# Minibinder substitutions against a bacterial plasmid stabilization protein

The target was a bacterial plasmid stabilization protein.

Target sequence: MKVHFERRFLRDIHKIKDRLLRVQIEEIIDQVKQAESLNDINNLKKLQGYDTFYRIRWRDYRIGIQHINDEIIFVRVLHRRDVYYYFP

Starting binder: QESELEKLKREVKEEAKGHPPNLPKQILRIAEKKEKGAANFLRKAIKLHKKKKPEDMYDDDLEELAKSQ

A model of the two together, with the target as the first chain:
């Protein structure tokens, strides 16, 4: 699937100091790129109540995405405690 | 006369004071989309907000709540 990145997502990544976490985020991005559909994305859940927003669960983090026209927009990468404050 | 559903929506907003703001917004959006069980969903959401501290509210809690109807 084609992927895009919001400026907010890039800012969130810059706040993550741990190199291992950054490598793991890159691996998740690559898995999304290789996916043929949402069903191929591991640990993905729809944000109930919304139409196009989803999040990927990974450790204590959540990767917020938007799915539009079979393309993926990476919106945020947040600690699970921050999701209800700042995502979508 | 206010319906039971409208009363419960108001109670969610009241109980959610001090909690992360996107949680009650999402709860209300879910309730608006339900054909059945919206009132029971809202009652469970009110109990959740009474039971848990704002700092302990995670996206897992809403997932659990949405499943249990």
């Amino acid at each position: 699937m084609k992927v895009h990145f919001e400026r907010r997502f890039l800012r969130d990544i810059h706040k993550i100091k741990d190199r291992l976490l950054r490598v793991q985020i890159e691996e998740i991005i690559d898995q999304v790129k290789q996916a043929e559909s949402l069903n191929d994305i591991n640990n993905l859940k729809k944000l109930q109540g919304y139409d196009t927003f989803y999040r990927i669960r990974w450790r204590d983090y959540r990767i917020g995405i938007q799915h539009i026209n079979d393309e993926i927009i990476f919106v945020r990468v947040l600690h699970r405690r921050d999701v209800y404050y700042y995502f979508p | 006369q206010e319906s039971e559903l409208e009363k419960l929506k108001r109670e969610v907003k009241e109980e959610a004071k001090g909690h992360p703001p996107n949680l009650p917004k999402q709860i209300l959006r879910i309730a608006e989309k339900k054909e059945k069980g919206a009132a029971n969903f809202l009652r469970k959401a009110i109990k959740l907000h009474k039971k848990k501290k704002p700092e302990d509210m995670y996206d897992d809690d809403l997932e659990e709540l949405a499943k249990s109807q």

All structures and binding changes described here were predicted by computation, and none was measured.

## Helix contacts with target R55, Y84 and Q48

The first variant, E63D, shortened a glutamate in binder helix 4 that formed salt bridges with target R55 and R57. It was predicted to bind about as well as the reference, meaning the best design so far, here the starting binder. D63 kept the bridge to R55 but lost R57, suggesting that the latter added little. The substitution was not carried forward.

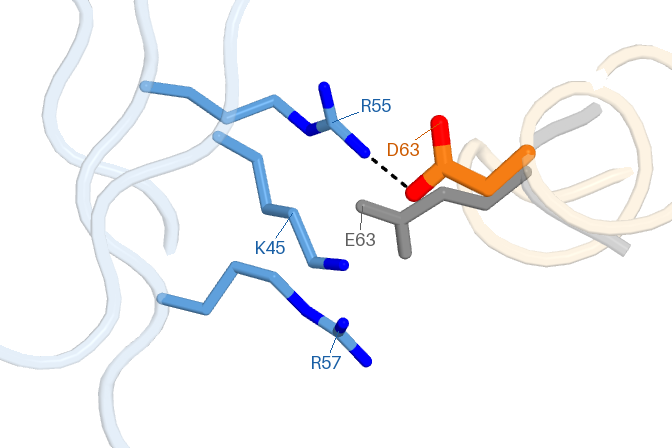
Binder E63D, with the old side chain gray, the new one orange, and target K45, R55 and R57 blue. Dashes in these pictures mark polar contacts in a single prediction; the text counts only contacts that most of the models share.

L23F enlarged a helix 2 leucine that rested against target Y84. The substitution impaired predicted binding and was dropped. The variant could not be placed reliably on the target, so crowding of Y84 by the phenyl ring was only a possible explanation.

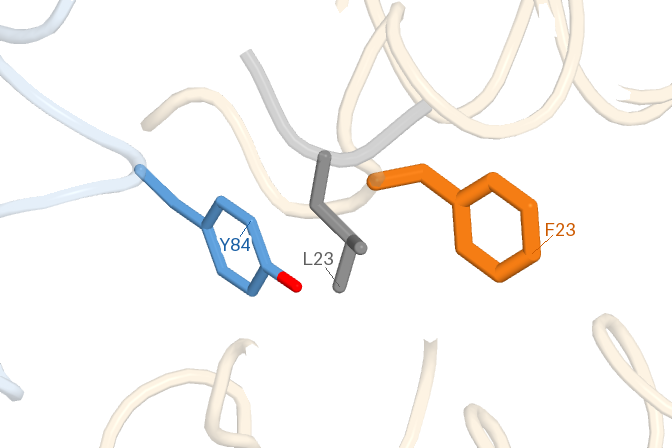
Binder L23F laid onto the reference pose, beside target Y84.

I30P replaced a helix 2 isoleucine that lay against target Q48. When it was modeled, the complex was destabilized, and I30 stayed. No dependable binding geometry emerged. Proline lacks the amide hydrogen that a helix needs, so it may have distorted this part of the binding face.

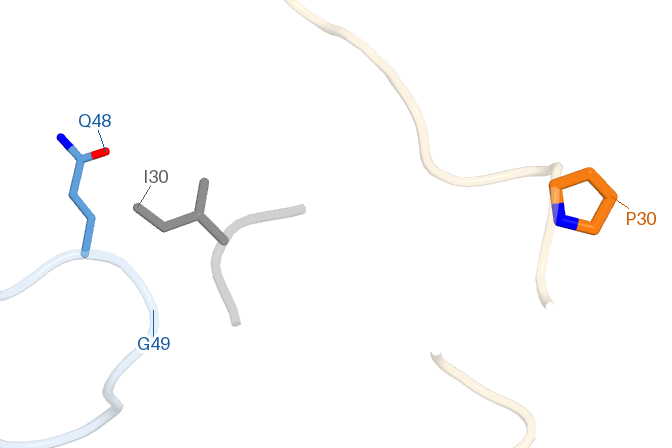
Binder I30P laid onto the reference pose, near target Q48 and G49.

## The binder loops around target Y84

M57W changed a loop methionine that only grazed target Y84. Against the reference, it was predicted to make a far better binder, and this variant became the new reference. W57 packed against Y84, and the backbone of binder Y58 gained a hydrogen bond to that tyrosine. Binder D59 traded its packing on Y84 for contact with target V83 and a backbone-to-backbone hydrogen bond with target R80, while binder Q26 lost its packing on target Q48. The broad indole probably covered the tyrosine better and helped seat the loop.

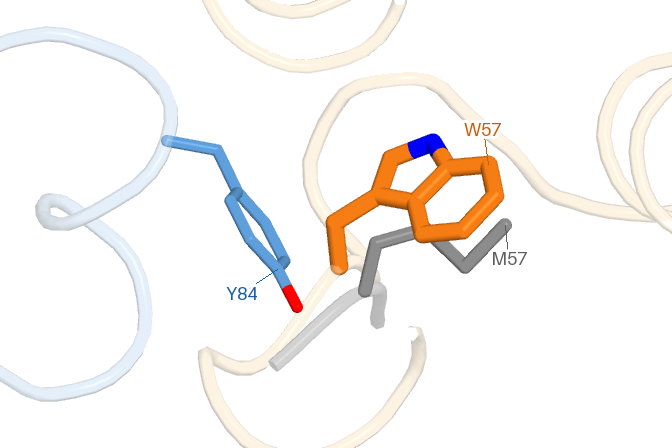
Binder M57W beside target Y84.

P20T+D59G altered two binder loops. P20 had touched target Y84 and Y85. D59 had formed salt bridges with target R55 and R62, contacted V83, and hydrogen-bonded through its backbone to R80 and Y84. The binder bearing both was predicted to hold the target far less well than the reference, and it was discarded. It had no trustworthy bound structure. Losing the carboxylate between the arginines was a plausible cause, although the effect of P20T could not be separated.

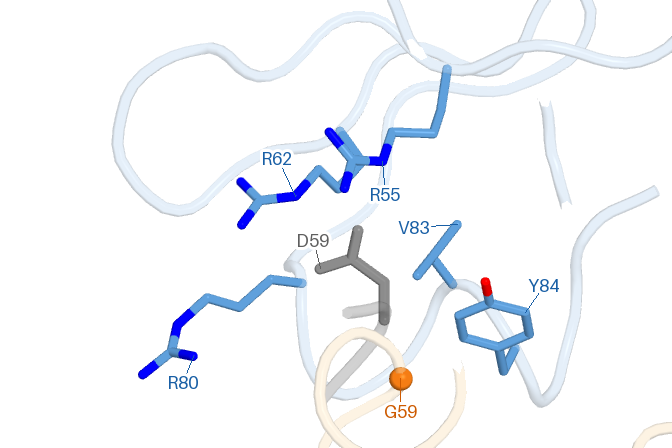
Binder D59G among target R55, R62, R80, V83 and Y84.

## The target's Q48–Y50 loop and the Y84 region

K25I+R29H changed two helix 2 residues. K25 had only brushed target Y50, whereas R29 had lain along target G49 and Y50 and hydrogen-bonded to the G49 backbone. The pair greatly impaired predicted binding and was not kept. The new contacts were uncertain, but histidine may have been too short to stand in for arginine, and K25I may also have contributed.

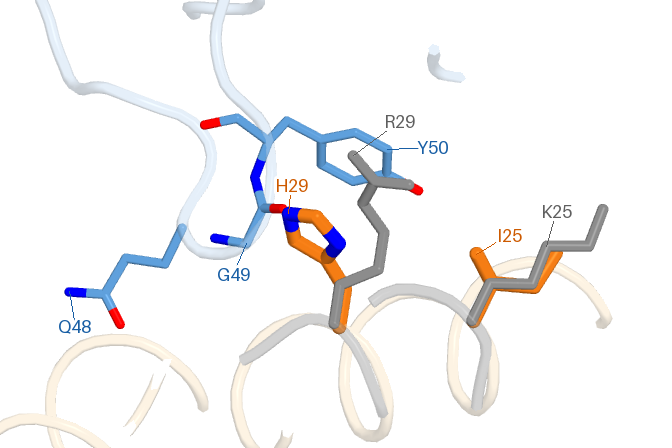
Binder K25I+R29H laid onto the reference pose, with target Q48, G49 and Y50.

I30L+W57F exchanged the helix 2 residue against target Q48 and the loop residue against target Y84. In the model, the complex was strongly destabilized, so the reference stood. No clear docking arrangement was found. Both substitutions preserved hydrophobic character, which suggested that shape or size mattered at one or both sites.

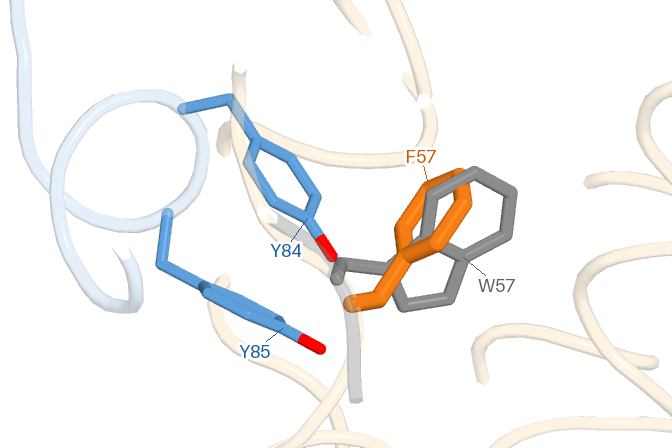
Binder W57F beside target Y84 and Y85.

R29Q, on its own, replaced the arginine that contacted target Y50 and bonded to the backbone of target G49. Relative to the reference, it was predicted to leave a far poorer binder, and R29 was retained. The variant's position on the target was unresolved. Glutamine can also donate hydrogen bonds, so arginine's reach, charge or flat guanidinium group probably mattered.

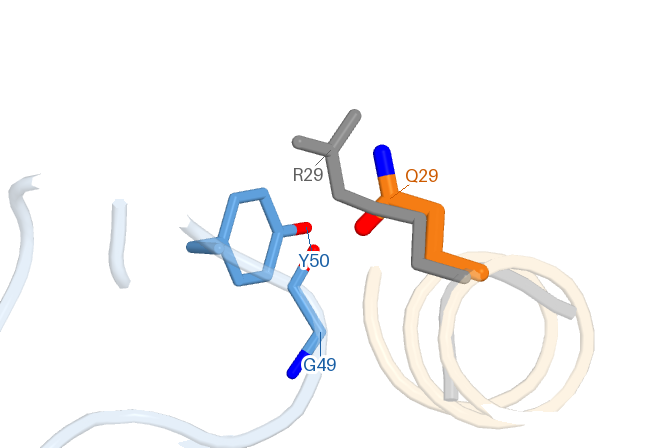
Binder R29Q next to target G49 and Y50.

## The target's aromatic stretch, Y84–F87

P20S+N22A changed the loop proline against target Y84 and Y85, along with an asparagine early in helix 2. N22 had packed against Y84, shared a backbone hydrogen bond with it, and bonded to the backbone of target F87. The variant was predicted to bind far worse than the reference and was set aside. It gave no reliable complex. Alanine cannot make the side-chain bond to F87, and serine may have loosened the loop, but neither was tested alone.

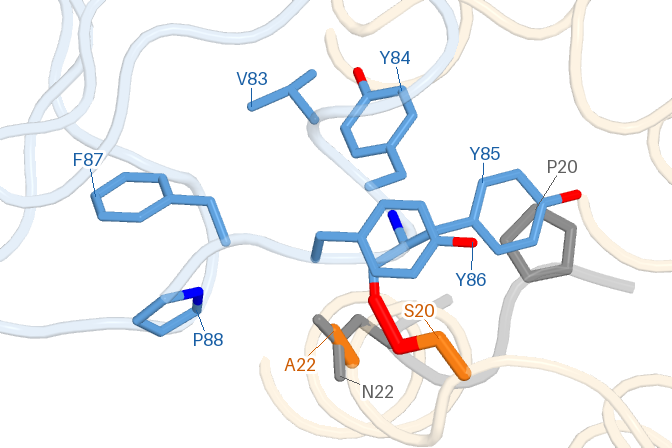
Binder P20S+N22A along target V83 through P88.

L62F enlarged a helix 4 leucine that touched target Y84 and hydrogen-bonded to it through the backbone. The substitution sharply weakened computed binding and was rejected. Its contacts could not be assigned with confidence, though a rigid ring might have fitted poorly beside the tyrosine.

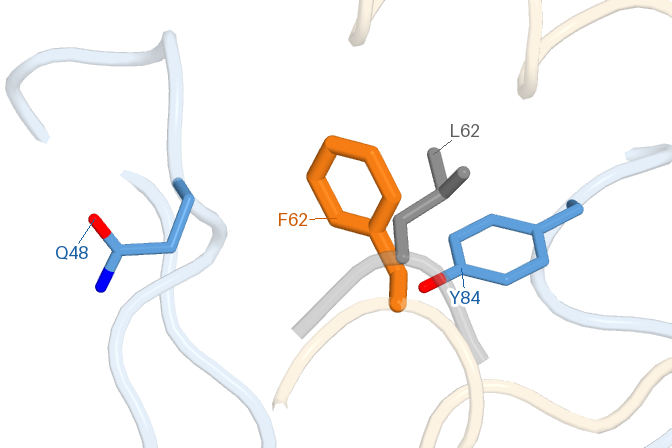
Binder L62F with target Q48 and Y84.

N22H+L62V replaced the asparagine bonded to target Y84 and F87 and the leucine resting on Y84. When the pair was modeled, the complex was greatly destabilized, and neither substitution was kept. The binding mode was uncertain. Histidine may have missed asparagine's hydrogen-bond geometry, or the shorter valine may have left a gap beside Y84.

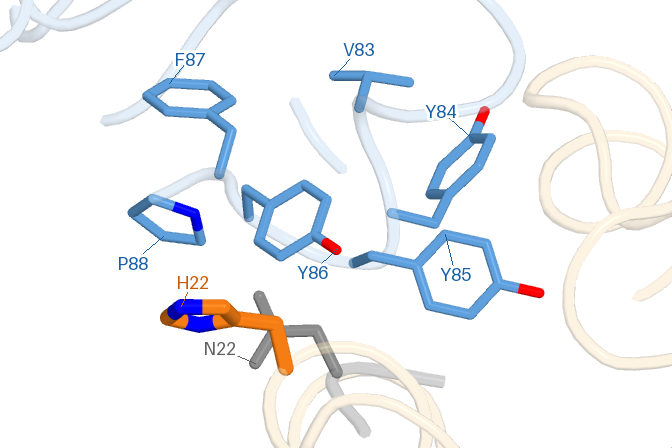
Binder N22H along target V83 through P88.

## The surface around target K45, Q48 and G49

K33Q+E63D combined substitutions in helices 2 and 4. In the reference, K33 touched target G49 and paired with target D51, while E63 formed a salt bridge with target R55. The combination was predicted to make a better binder and became the reference, with W57 retained.

Q33 gave up the D51 bridge but stayed against G49 and hydrogen-bonded to its backbone. D63 kept R55, adding a salt bridge to target K45 and a hydrogen bond to target Q48. Binder Q26 gained contact with target L47, and binder D59 lost its packing on R55. The new polar contacts may have driven the gain. E63D had been neutral in the starting binder, however, so the benefit could have come from K33Q, the pairing, or D63 acting differently alongside W57.

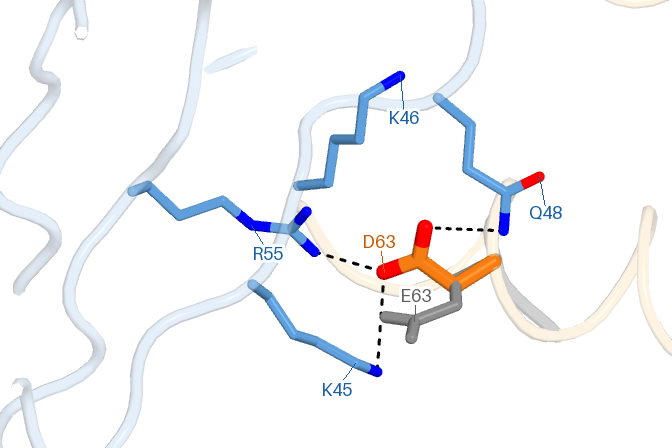
Binder E63D with target K45, K46, Q48 and R55.

A66V enlarged a helix 4 alanine that scarcely reached target Q48. The binder bearing it was predicted to hold the target better than the reference and took its place. V66 packed against Q48, and binder Q26 regained its packing there. The added methyl groups probably filled spare room beside the target glutamine.

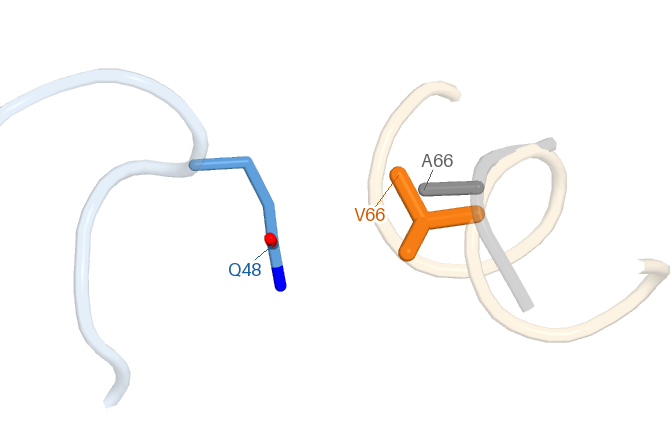
Binder A66V beside target Q48.

## Contacts at target Y84, R62 and Y50

W57M returned the loop tryptophan lying against target Y84 to methionine. The reversal severely impaired predicted binding, so W57 stayed. M57 made only glancing contact with Y84. Binder D59 settled back against that tyrosine and lost its backbone hydrogen bonds to target R55 and R80, as well as contact with target V83. This largely mirrored M57W and supported the idea that tryptophan organized the neighboring loop.

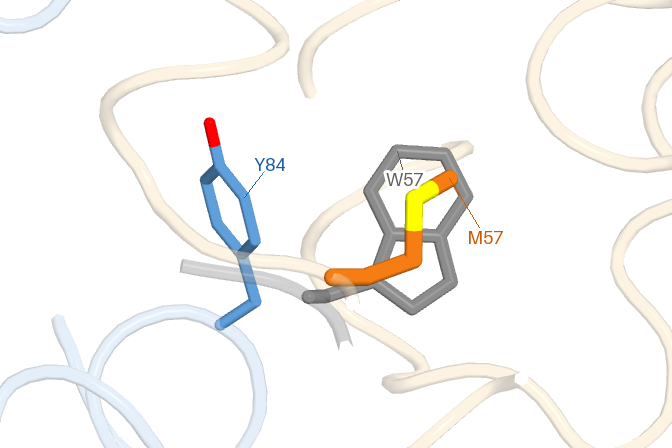
Binder W57M beside target Y84.

D59Q put a longer, neutral side chain in place of the loop aspartate that bridged target R55 and R62 and contacted R80, V83 and Y84. The modeled complex was strongly destabilized, and D59 was retained. No convincing placement was obtained. As with the variant containing D59G, a likely cause was the loss of a compact negative charge beside the arginines.

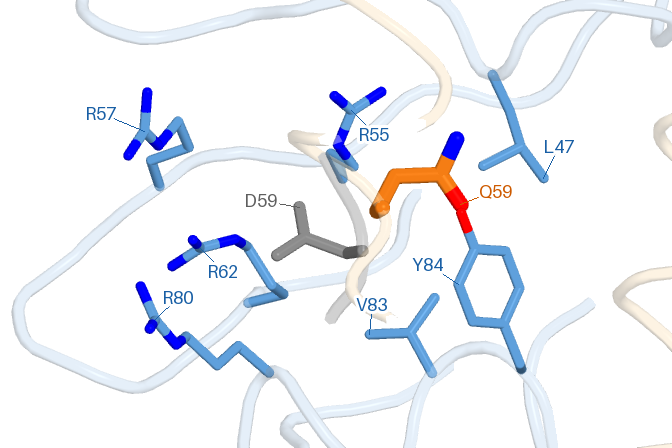
Binder D59Q among target residues including R55, R62, R80 and Y84.

R29P placed proline in helix 2, where arginine had contacted target G49 and Y50. Compared with the reference, it was predicted to give a far poorer binder and was dropped. P29 still touched both residues, but the hydrogen bond to G49 disappeared and the binder shifted. Binder P20 left target Y84 and Y85, and binder N22 lost its backbone bond to Y84. Instead, binder P24 met those tyrosines and binder P21 reached target Y86. Helix strain may have added to the loss of arginine, which glutamine had also failed to replace.

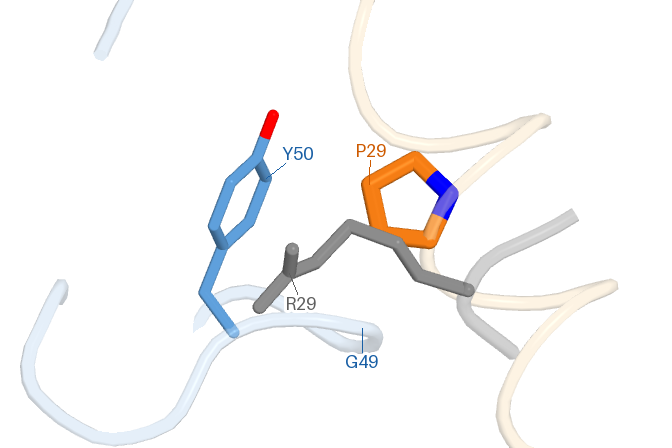
Binder R29P next to target G49 and Y50.

L62F was tried again, now alongside Q33, D63 and V66, replacing the leucine that packed against and hydrogen-bonded to target Y84. This binder was predicted to attach far less well than the reference, and L62 stayed. F62 preserved those contacts, but binder W57 lost its packing on Y84. Binder D59 moved against Y84 and lost its backbone bond to target R55, and binder D63 lost its bridge to target K45. The phenyl ring apparently made room for itself at its neighbors' expense.

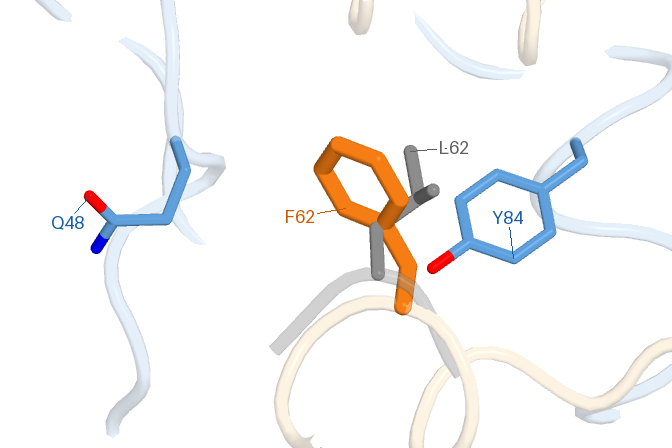
Binder L62F with target Q48 and Y84.

## The whole interface

The best design carried K33Q+M57W+E63D+A66V. It had a confidently modeled interface and was predicted to bind far better than the starting binder.

Final sequence: QESELEKLKREVKEEAKGHPPNLPKQILRIAEQKEKGAANFLRKAIKLHKKKKPEDWYDDDLDELVKSQ

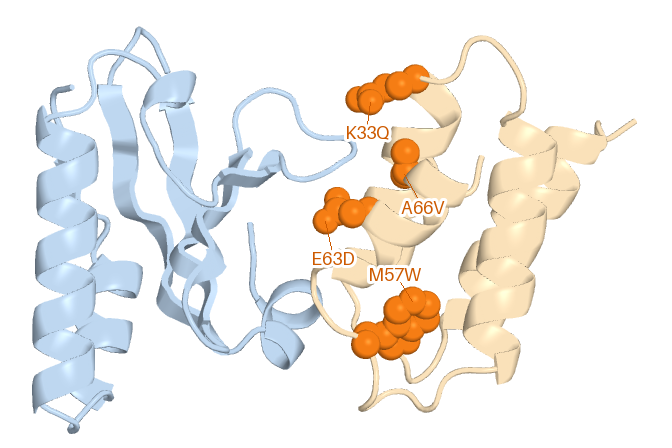
The final complex, with the target pale blue, the binder pale orange, and side chains that differ from the start as orange spheres.

The predictions favored a binder that fitted closely around target Y84, with tryptophan at binder position 57 and leucine at 23 and 62. They also favored aspartate at 59, facing target R55 and R62, arginine at 29, reaching target G49 and Y50, and a modest hydrophobic side chain, valine, at 66 against target Q48. Binder Q33 and D63 were favored as a pair, supplying polar contacts to the target's K45–G49 segment. Keeping binder P20 and N22 against the aromatic stretch also appeared useful, although that evidence came only from double substitutions.

The predictions disfavored phenylalanine at binder positions 23 and 62, proline at 29 and 30 in helix 2, loss of the charged side chains at 29 and 59, and a smaller residue at 57.